# Reading an antibody interface on a DUF951 domain-containing protein

Target, a DUF951 domain-containing protein from Bacillota: MGPIQYHLNDVVELKKPHPCGNKLWIITRTGIDFGLKCQKCGHRIMIPRKTFERAVKRIVSVAENVADPNH

Starting antibody, heavy chain (HC) then light chain (LC), each numbered from 1 along the chain shown: VH: QVQLLESGGGLVQPGRSLRLSCAASGFTLSDYQMHWVRQPPGKGLEWVSGSSRSGDRTVYADSVKGRFTISRDSAKNSLHLQMNSLRVEDTALYYCAKIGFSGTPVSPSLGAGSIWGQGTMVTVSS VL: AIRMTQSPSSLSASVGDRVTITCRASQSIYYLLNWYQQKPGKAPNLLIYAADLLRSGVPSRFSGSGSGTDFTLTISSLQPEDFATYYCQQTRRTPFTFGGGTKVEIK

In silico complex, binder last:
Amino acid sequence: MGPIQYHLNDVVELKKPHPCGNKLWIITRTGIDFGLKCQKCGHRIMIPRKTFERAVKRIVSVAENVADPNH
Amino acid sequence: QVQLLESGGGLVQPGRSLRLSCAASGFTLSDYQMHWVRQPPGKGLEWVSGSSRSGDRTVYADSVKGRFTISRDSAKNSLHLQMNSLRVEDTALYYCAKIGFSGTPVSPSLGAGSIWGQGTMVTVSS
Amino acid sequence: AIRMTQSPSSLSASVGDRVTITCRASQSIYYLLNWYQQKPGKAPNLLIYAADLLRSGVPSRFSGSGSGTDFTLTISSLQPEDFATYYCQQTRRTPFTFGGGTKVEIK
């Protein structure tokens, strides 16, 4: 498992569901803190990068991957 | 209700040009990466070209690079494919598609879904 | 470009059979793989995204598995409406290549 890069508007699945029952979150900010928005109910959170990386199960969708912006 | 509708296909001789159009209704194309995918009769799917949300980045399959140009018209909410120097092997049904979770996440109804048009047939023969 | 190798290219099966279709990527695509069903004269229809997530409205007899380079679509009990051609597609990076397809036919 090499390092995973995360970009604005990527969709990730978290290991633990939001209280609304949904596990899918949209990345609204990257950096030392990550902003996330629940895809179902729109609730927003801000968590430290390390907390986010431990909580992520996987990337479900990549928002801007035309011309491979993830290199 | 969301829809993609392709047009502009037809029968042309090798070396000629065609311009395909794809009109979107029920959603805003500039929120999403958009793609052209083709399928020769009786054969598999082949990705042809993609456009970033803004259209500032475009990518092409090697088989069409230099001959095809993908573009957007945001005023008309449409996607286009200019096809020059057509060859017999370009004969296919051409689809316009939104593939997967691409673009803005503000529309949960468009979430993980893909949206494909019905296709427009391009036949290149002498 | 990431090559997608799909197998088998065709198979014959009876109603009620368990069907397994595989797809292999030439390099890791993590979970970024779609499965489509296509019937004659119709556009492809998304069944599964992110390797194993069913799109809303897809019957639970369809399931996907795998990550990295090796992926599987399984139909647990084939139904008459499942006779179609199936495609995988990687969505990690352009060109977003498809597998060659698997035609599932009635025996």

Every structure and every outcome here is computed, not measured, so all statements about binding are predictions.

## CDR-L3, CDR-L1 and CDR-H2

Q: In CDR-L3, LC T94 rests on target V66 and its side chain hydrogen-bonds to the backbone of target A67. What does the mutation T94S do?

A: The mutant underperforms the baseline in silico, so the starting antibody remains the baseline. The model does not settle on a reliable position for S94, so its new contacts cannot be read. Serine keeps threonine's hydroxyl but lacks its methyl group. A likely reason for the drop is that this small greasy part matters beside V66.

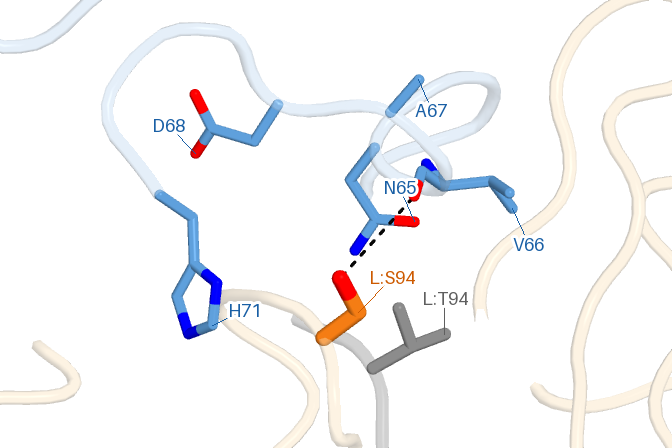
Close-up of LC T94S with target N65, V66, A67, D68 and H71; the old side chain is gray, the new one orange and the target's residues blue. Each close-up shows one of several predicted models, with close polar atoms joined by dashes; some don't hold up in repeat predictions, and the text doesn't count them.

Q: LC Y31 in CDR-L1 lies against target R58, and LC Y49, in the framework, lies against target V60. What happens with Y31K and Y49L together?

A: Predicted binding is reduced, and the baseline stays. Neither new side chain is placed with confidence, so the comparison rests on what the tyrosines were doing. Y31K puts a positive charge where an aromatic ring met the positively charged R58, and repulsion between like charges is a plausible cost. The mutations come as a pair, so the loss cannot be assigned to either one.

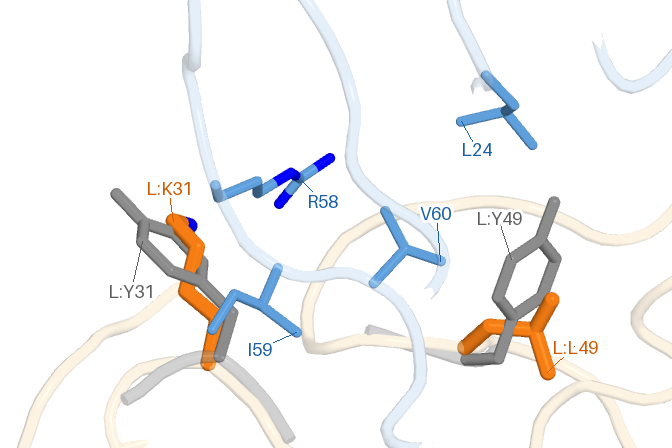
Close-up of LC Y31K and Y49L, with the variant laid onto the earlier design's pose, and target L24, R58, I59 and V60.

Q: HC V59 in CDR-H2 rests on target V66 and A67. How does V59A compare?

A: The mutant is predicted to bind more tightly and becomes the new baseline. A59 itself makes less contact than valine did, only grazing V66, A67 and D68. The gains appear next door: the side chain of HC Q33 now hydrogen-bonds to the backbone of target N65, and the backbone of HC R53 hydrogen-bonds to target E64. Perhaps the smaller alanine leaves room for these neighbors to settle closer.

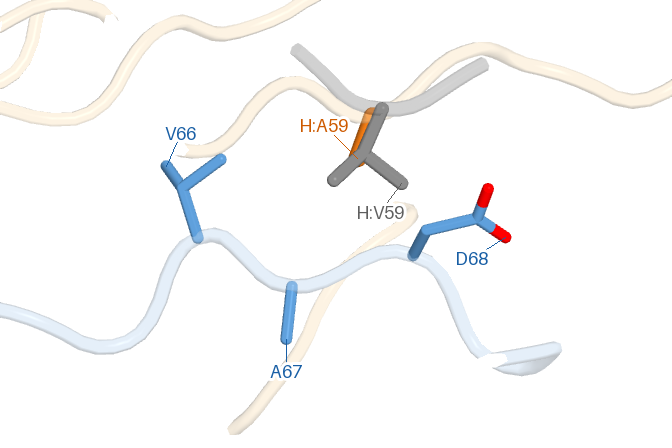
Close-up of HC V59A with target V66, A67 and D68.

## CDR-H3 and the light-chain loops

Q: HC A112, in CDR-H3, has no lasting contact with the target, while LC L32, in CDR-L1, lightly touches target I59, V60, S61 and V62. What do A112V and L32I do together?

A: They diminish predicted binding by a large margin, and the baseline is kept. Neither new residue has a trustworthy position in the model. Both changes are modest and keep the side chains greasy, so the contacts do not explain so large a drop. Nor can the two mutations be told apart here.

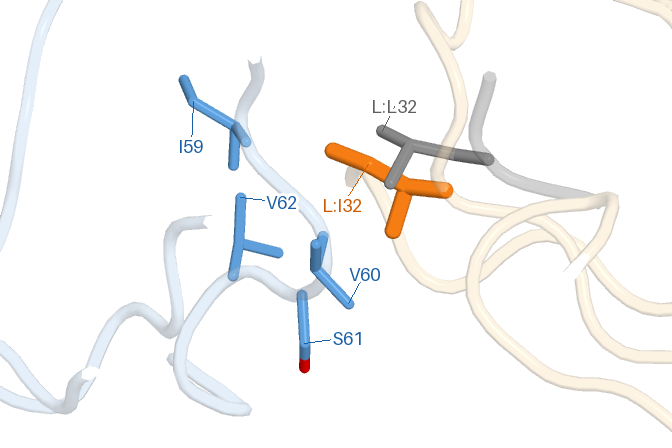
Close-up of LC L32I with target I59, V60, S61 and V62.

Q: HC S102, in CDR-H3, just brushes target V11, and LC Y30, in CDR-L1, has no steady contact. What is the effect of S102L with Y30W?

A: The mutant is superior by the score and is carried forward as the baseline. Both mutations bring in larger, greasier side chains, yet neither L102 nor W30 holds a steady contact with the target in this model. The contacts therefore leave the gain unexplained, and the credit stays with the pair.

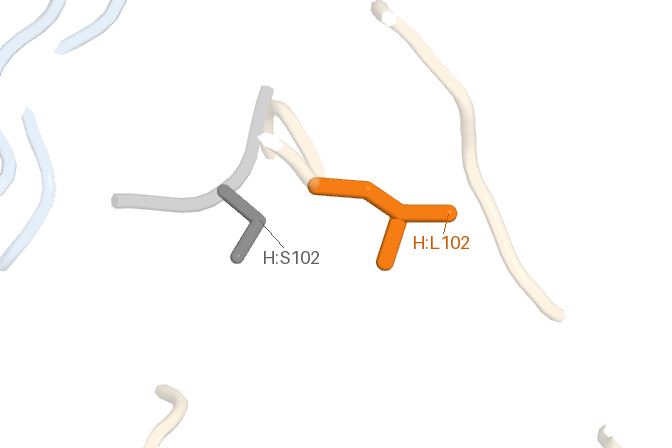
Close-up of HC S102L; no target residue is close enough to be drawn.

Q: HC F101, in CDR-H3, lies against target V11, Q39 and S61, and its backbone hydrogen-bonds to S61. LC P95, in CDR-L3, makes no steady contact. What do F101Y and P95G do as a pair?

A: Together they improve predicted binding, and the mutant becomes the baseline. Y101 keeps the backbone bond to S61 but loses the steady side-chain contacts. Elsewhere, HC P105 now rests on target Q39, and LC T94 gives up V66 while its side chain gains a hydrogen bond to the backbone of target N65. Glycine is more flexible than proline, which may help the loop around T94 adjust, but this pair cannot show which mutation matters.

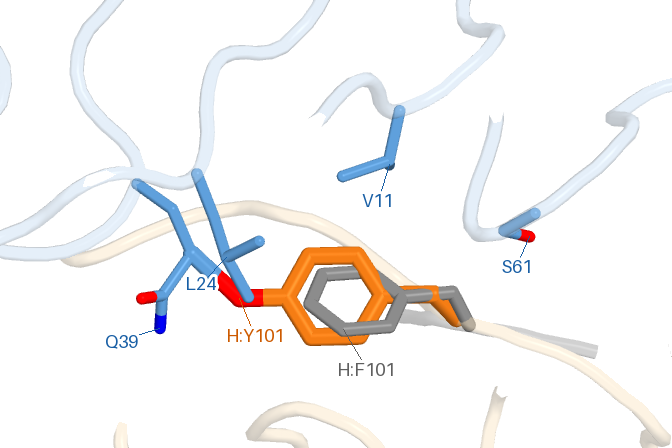
Close-up of HC F101Y with target V11, L24, Q39 and S61.

Q: HC R53, in CDR-H2, forms a salt bridge with target E64 and also bonds to it through its backbone. In CDR-L1, LC Y31 lies on target R58 and LC L32 on target V60. What follows from R53V, Y31F and L32S?

A: The triple mutant is far inferior by the score, and the baseline is unchanged. None of the three new side chains has a dependable position. Valine carries no charge to pair with E64, and serine is small and polar where leucine met a greasy valine. Either loss could contribute, but the trial cannot rank them.

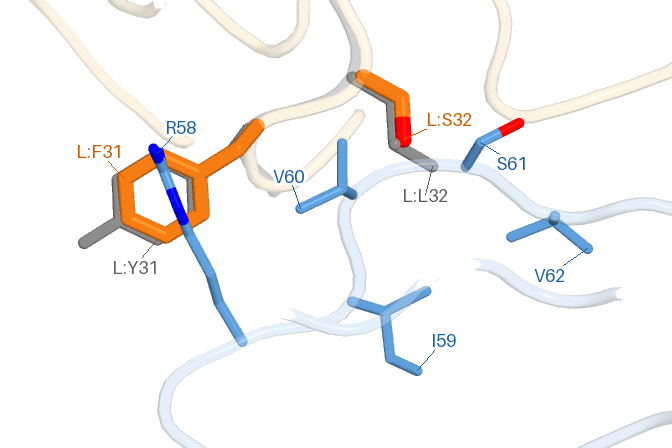
Close-up of LC L32S and Y31F with target R58, I59, V60, S61 and V62.

## CDR-L2 and CDR-L3

Q: LC A50, in CDR-L2, rests on target V60 and bonds through its backbone to target R58. LC R93, in CDR-L3, lies against target H71. What do A50V and R93E do?

A: Predicted binding drops sharply, and the baseline holds. V50 keeps what alanine had and adds contact with R58, so its own contacts show no loss. E93 leaves H71 and only skims N65, while HC Q33 loses its contacts with target E64 and N65. HC Y101 gains contact with target L24 and V60, without making up the difference. Losing arginine's contact with H71 may be part of the cost, though A50V cannot be cleared.

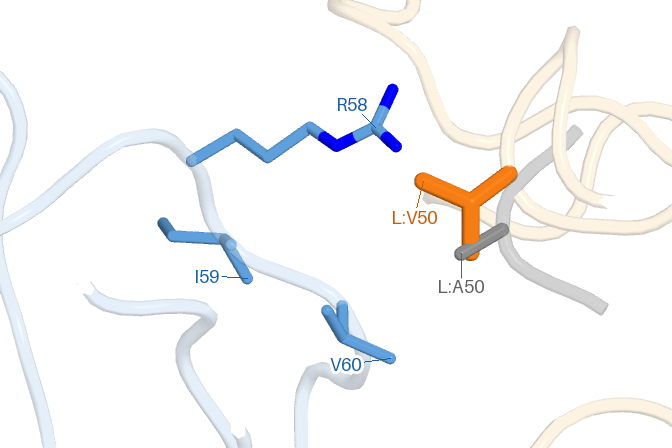
Close-up of LC A50V with target R58, I59 and V60.

Q: LC G95, in CDR-L3, has no steady contact with the target. What does the single mutation G95P do?

A: The mutant is predicted to bind more weakly, so G95 stays in the baseline. P95 does not hold onto the target either, so the effect must be indirect. LC T94 returns to V66 and loses its side-chain bond to the backbone of N65, and LC L32 loses its contact with V60. Proline's stiffness probably holds the loop in a less favorable shape. Because this mutation is tested alone, it gives direct predicted support for glycine here.

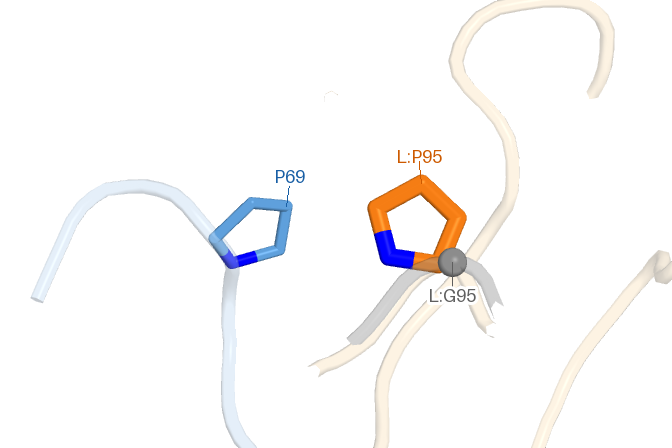
Close-up of LC G95P with target P69.

## CDR-H3, with CDR-H2 and the light chain around it

Q: In CDR-H3, HC Y101 bonds through its backbone to target S61, HC P105 rests on target Q39, K40 and C41, and HC S114 has no steady contact. What do Y101D, P105Q and S114G do together?

A: The mutant outperforms the baseline in silico and replaces it. Direct contact shrinks at the mutated sites: D101 only grazes S61 and A63, Q105 only grazes I26 and Q39, and G114 still makes no steady contact. HC R53 also loses its contacts with E64. In exchange, the backbone of HC L102 bonds to S61, HC A59 rests on A67, and the side chain of HC Q33 reaches the backbone of V62. A better fit by the neighbors is a reasonable inference, but the three mutations share the credit.

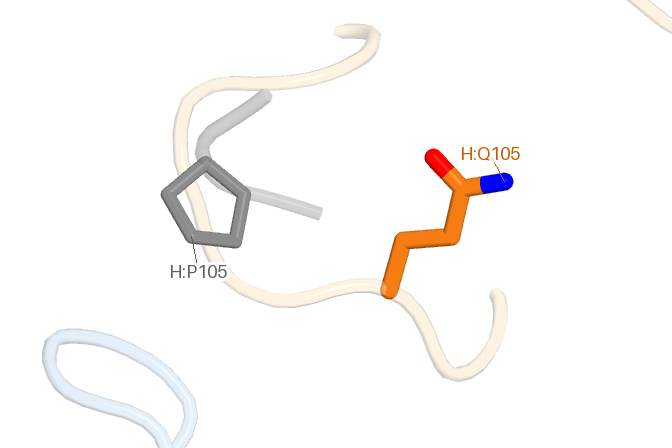
Close-up of HC P105Q, with the old binder laid onto the new pose; no target residue is close enough to be drawn.

Q: HC T58, in CDR-H2, lightly touches target V66 and A67. What does T58A do?

A: Predicted binding is essentially unchanged, and the baseline is kept. A58 grazes the same two target residues. Threonine's hydroxyl seems to contribute little at this spot.

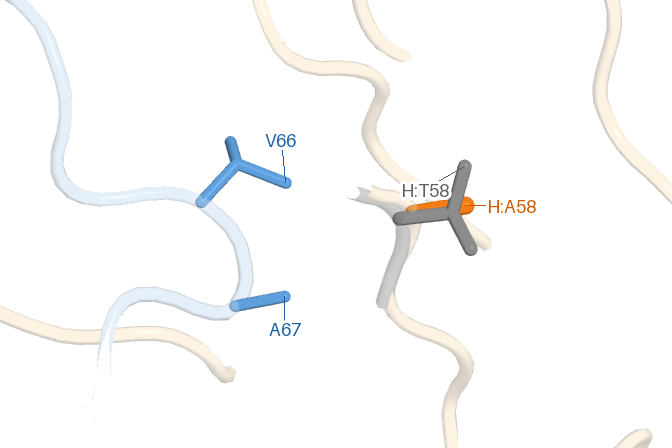
Close-up of HC T58A with target V66 and A67.

Q: HC L102, in CDR-H3, lies on target V11 and S61 and bonds to S61 through its backbone. LC W30, in CDR-L1, rests on target I4 and I59. LC R93, in CDR-L3, lies on target H71, and its side chain bonds to the backbone of N70 and H71. What do L102S, W30Y and R93K do?

A: The triple mutant underperforms, and the baseline stays. S102 only skims V11 and S61, Y30 has no steady contact, and K93 loses arginine's bonds and just touches N65 and H71. HC Q33 also loses its bond to V62, while HC V106 gains contact with Q39. The smaller side chains at 102 and 30 probably give up greasy contact, but the three losses arrive together.

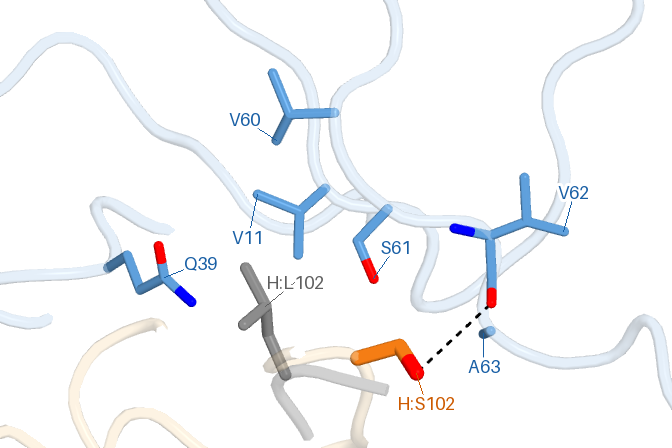
Close-up of HC L102S with target V11, Q39, V60, S61, V62 and A63.

Q: HC S51, in CDR-H2, grazes target V66, HC D101, in CDR-H3, grazes target S61 and A63, and LC D52, in CDR-L2, forms a salt bridge with target R58. What do S51L, D101F and D52W do?

A: Predicted binding falls by a wide margin, and the baseline is retained. F101 gains contact with V11 and S61 plus a backbone bond to S61, and HC R53 regains its salt bridge with E64. L51 still only grazes V66. On the other side, W52 lies against R58 without a negative charge to match it, HC Q33 loses its bonds to the backbone of V62 and A63, and LC L32 leaves V60. The lost salt bridge at R58 is a plausible contributor, not an isolated cause.

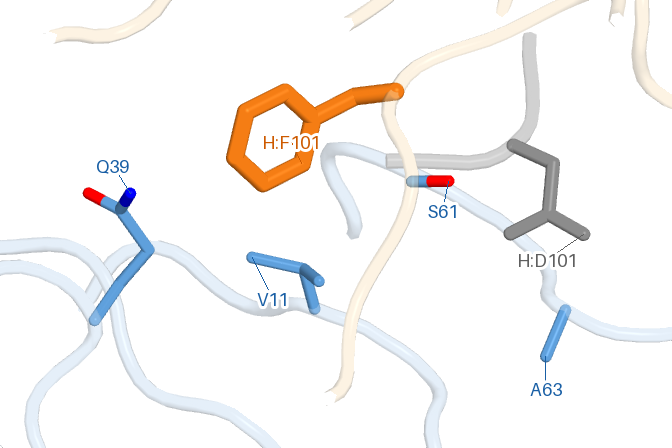
Close-up of HC D101F with target V11, Q39, S61 and A63.

Q: HC S107, in CDR-H3, pairs backbone to backbone with target Q39, and the backbone of LC R92, in CDR-L3, bonds to target N65. What do S107L and R92N do?

A: The pair is predicted to bind more weakly, and the baseline does not move. Both backbone bonds survive, as they can when only side chains change. The one recorded loss is that LC W30 no longer rests on I59. That hardly accounts for the result, which stays largely unexplained.

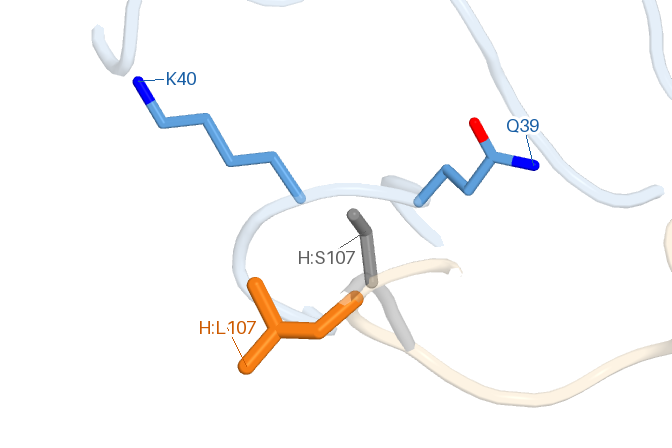
Close-up of HC S107L with target Q39 and K40.

Q: HC R57, in CDR-H2, skims target E64, V66, A67 and D68. HC T104, in CDR-H3, lies on target N9 and I26 and bonds to K37 through its backbone. What do R57Q and T104S do?

A: The mutant scores about level with the baseline, which is kept. Q57 rests on A67. S104 keeps the backbone bond and adds a hydrogen bond to N9, but no longer lies on I26. HC Q33 loses its bonds to the backbone of N65 and V66, while the side chain of LC T94 gains one to the backbone of V66. Gains and losses seem to offset each other.

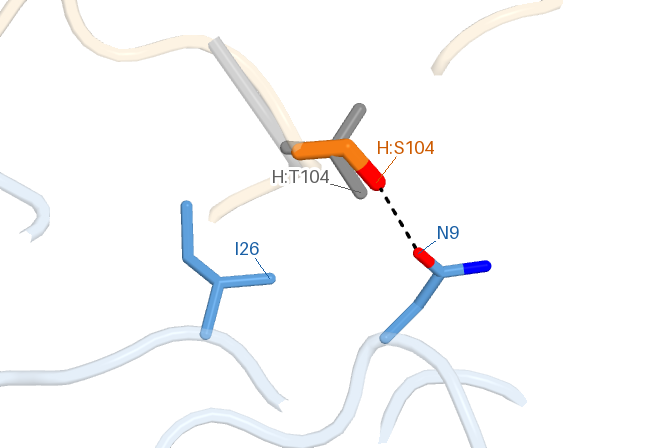
Close-up of HC T104S with target N9 and I26.

## CDR-L1, CDR-H2 and CDR-L3

Q: LC L32, in CDR-L1, rests on target V60. What does L32T do on its own?

A: It greatly diminishes predicted binding, and the baseline keeps leucine. T32 leaves V60 and only brushes V62, while HC Q33 loses its bonds to the backbone of V62, N65 and V66. Threonine is smaller and more polar than leucine, so it is probably a poorer partner for this greasy patch.

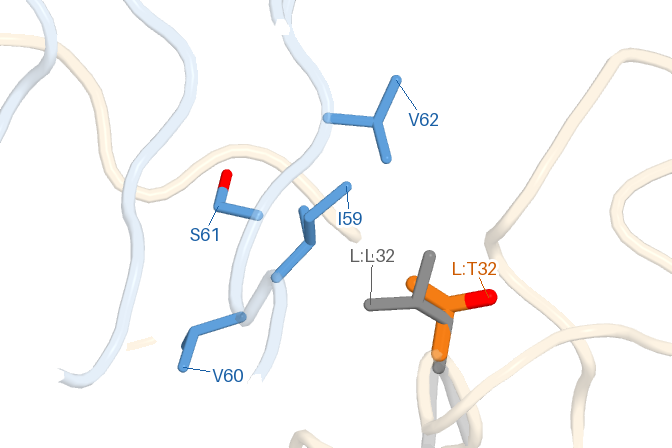
Close-up of LC L32T with target I59, V60, S61 and V62.

Q: HC G50, in CDR-H2, makes only slight contact with target V66. What does G50D do?

A: The mutant is far inferior by the score, and glycine stays in the baseline. D50 does gain a hydrogen bond to target N65, but HC Q33 loses its bonds to the backbone of V62, A63 and N65. Aspartate is larger than glycine and charged, and it probably disturbs a tightly fitted spot.

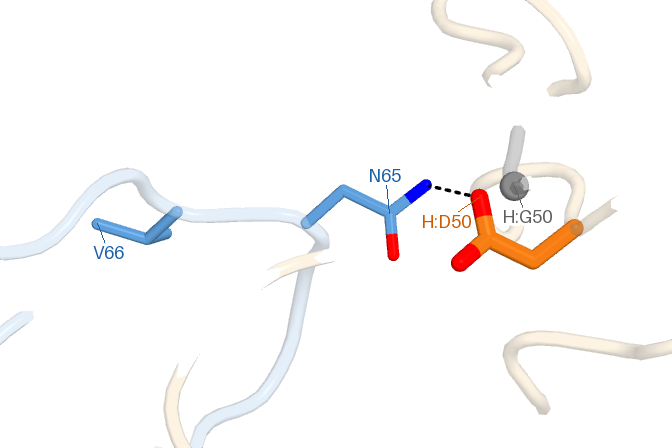
Close-up of HC G50D with target N65 and V66.

Q: HC Q105, in CDR-H3, grazes target I26 and Q39. In CDR-L3, the backbone of LC R92 bonds to target N65, and LC F96 rests on target N65 and V66. What do Q105M, R92T and F96V do?

A: Predicted binding is reduced, and the baseline stands. M105 touches the same residues as before, and T92 keeps the backbone bond. V96 holds N65 but loses V66, and HC Q33 loses contact with V66 and its bond to V62. HC R53 gains N9 and LC L32 gains I59, without rescuing the score. Valine is smaller than phenylalanine and lacks its ring, which may explain the lost contact, but the drop belongs to all three mutations.

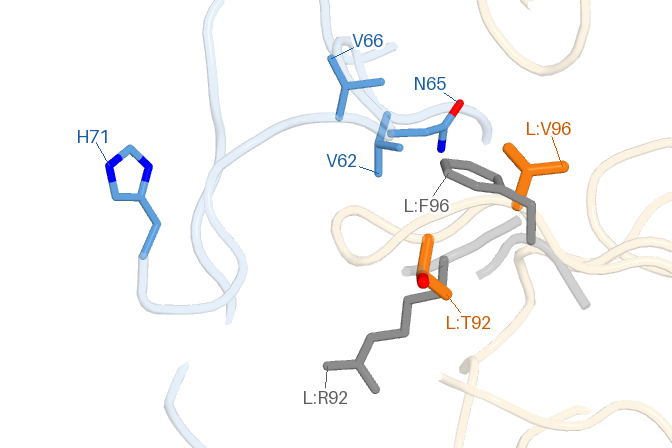
Close-up of LC R92T and F96V with target V62, N65, V66 and H71.

## The final design

The best design overall is the mutant that introduced D101, Q105 and G114 in HC. Compared with the starting antibody, it carries V59A, F101D, S102L, P105Q and S114G in HC, and Y30W and P95G in LC. It is predicted to bind far more tightly than the start.

Final antibody, HC then LC: VH: QVQLLESGGGLVQPGRSLRLSCAASGFTLSDYQMHWVRQPPGKGLEWVSGSSRSGDRTAYADSVKGRFTISRDSAKNSLHLQMNSLRVEDTALYYCAKIGDLGTQVSPSLGAGGIWGQGTMVTVSS VL: AIRMTQSPSSLSASVGDRVTITCRASQSIWYLLNWYQQKPGKAPNLLIYAADLLRSGVPSRFSGSGSGTDFTLTISSLQPEDFATYYCQQTRRTGFTFGGGTKVEIK

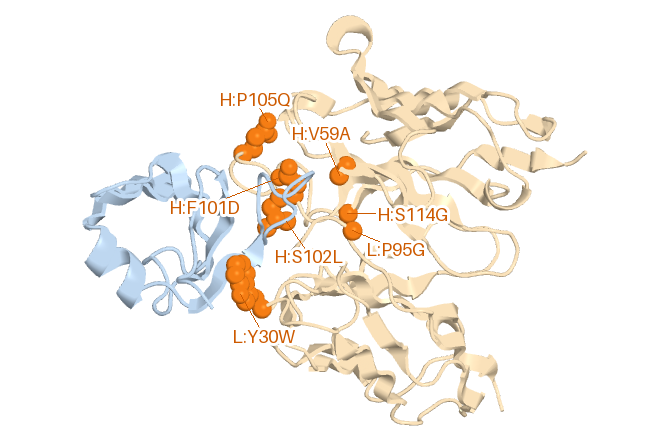
The whole final complex, with the target pale blue, the binder pale orange and the side chains that differ from the start shown as orange spheres.

## What this target wants from a binder

The predictions favor a greasy light-chain surface against target I59 and V60, with LC L32 at its heart. Threonine alone costs a great deal there, and the mutants carrying serine or isoleucine also fall far behind, though in company. LC W30 seems to suit the neighboring I4 and I59, but it was never tested alone.

Target R58 favors an aromatic ring at LC 31 and a negative charge at LC 52. Lysine at 31 and tryptophan at 52 are best avoided, with the caution that both came with other mutations.

Along target A63 to D68, the predictions favor compact heavy-chain residues: G50 and A59, each supported by a single mutation. HC T58 tolerates alanine. This leaves HC Q33, which was never mutated, to bond through its side chain to the target's backbone. LC T94 serves the same stretch and is favored over serine, while G95 beside it is favored over proline. LC F96 and R93 look worth keeping, on less certain evidence.

In CDR-H3, leucine at HC 102 appears to suit target V11 and S61, and polar residues at 101 and 105 belong to the best design, but none of these is proven alone. More contact is not a reliable guide: F101 touches more of the target than D101, yet its mutant scores far worse, in company with two other mutations. The predictions favor keeping small residues where space is tight, greasy ones against V60, and charges matched to their partners.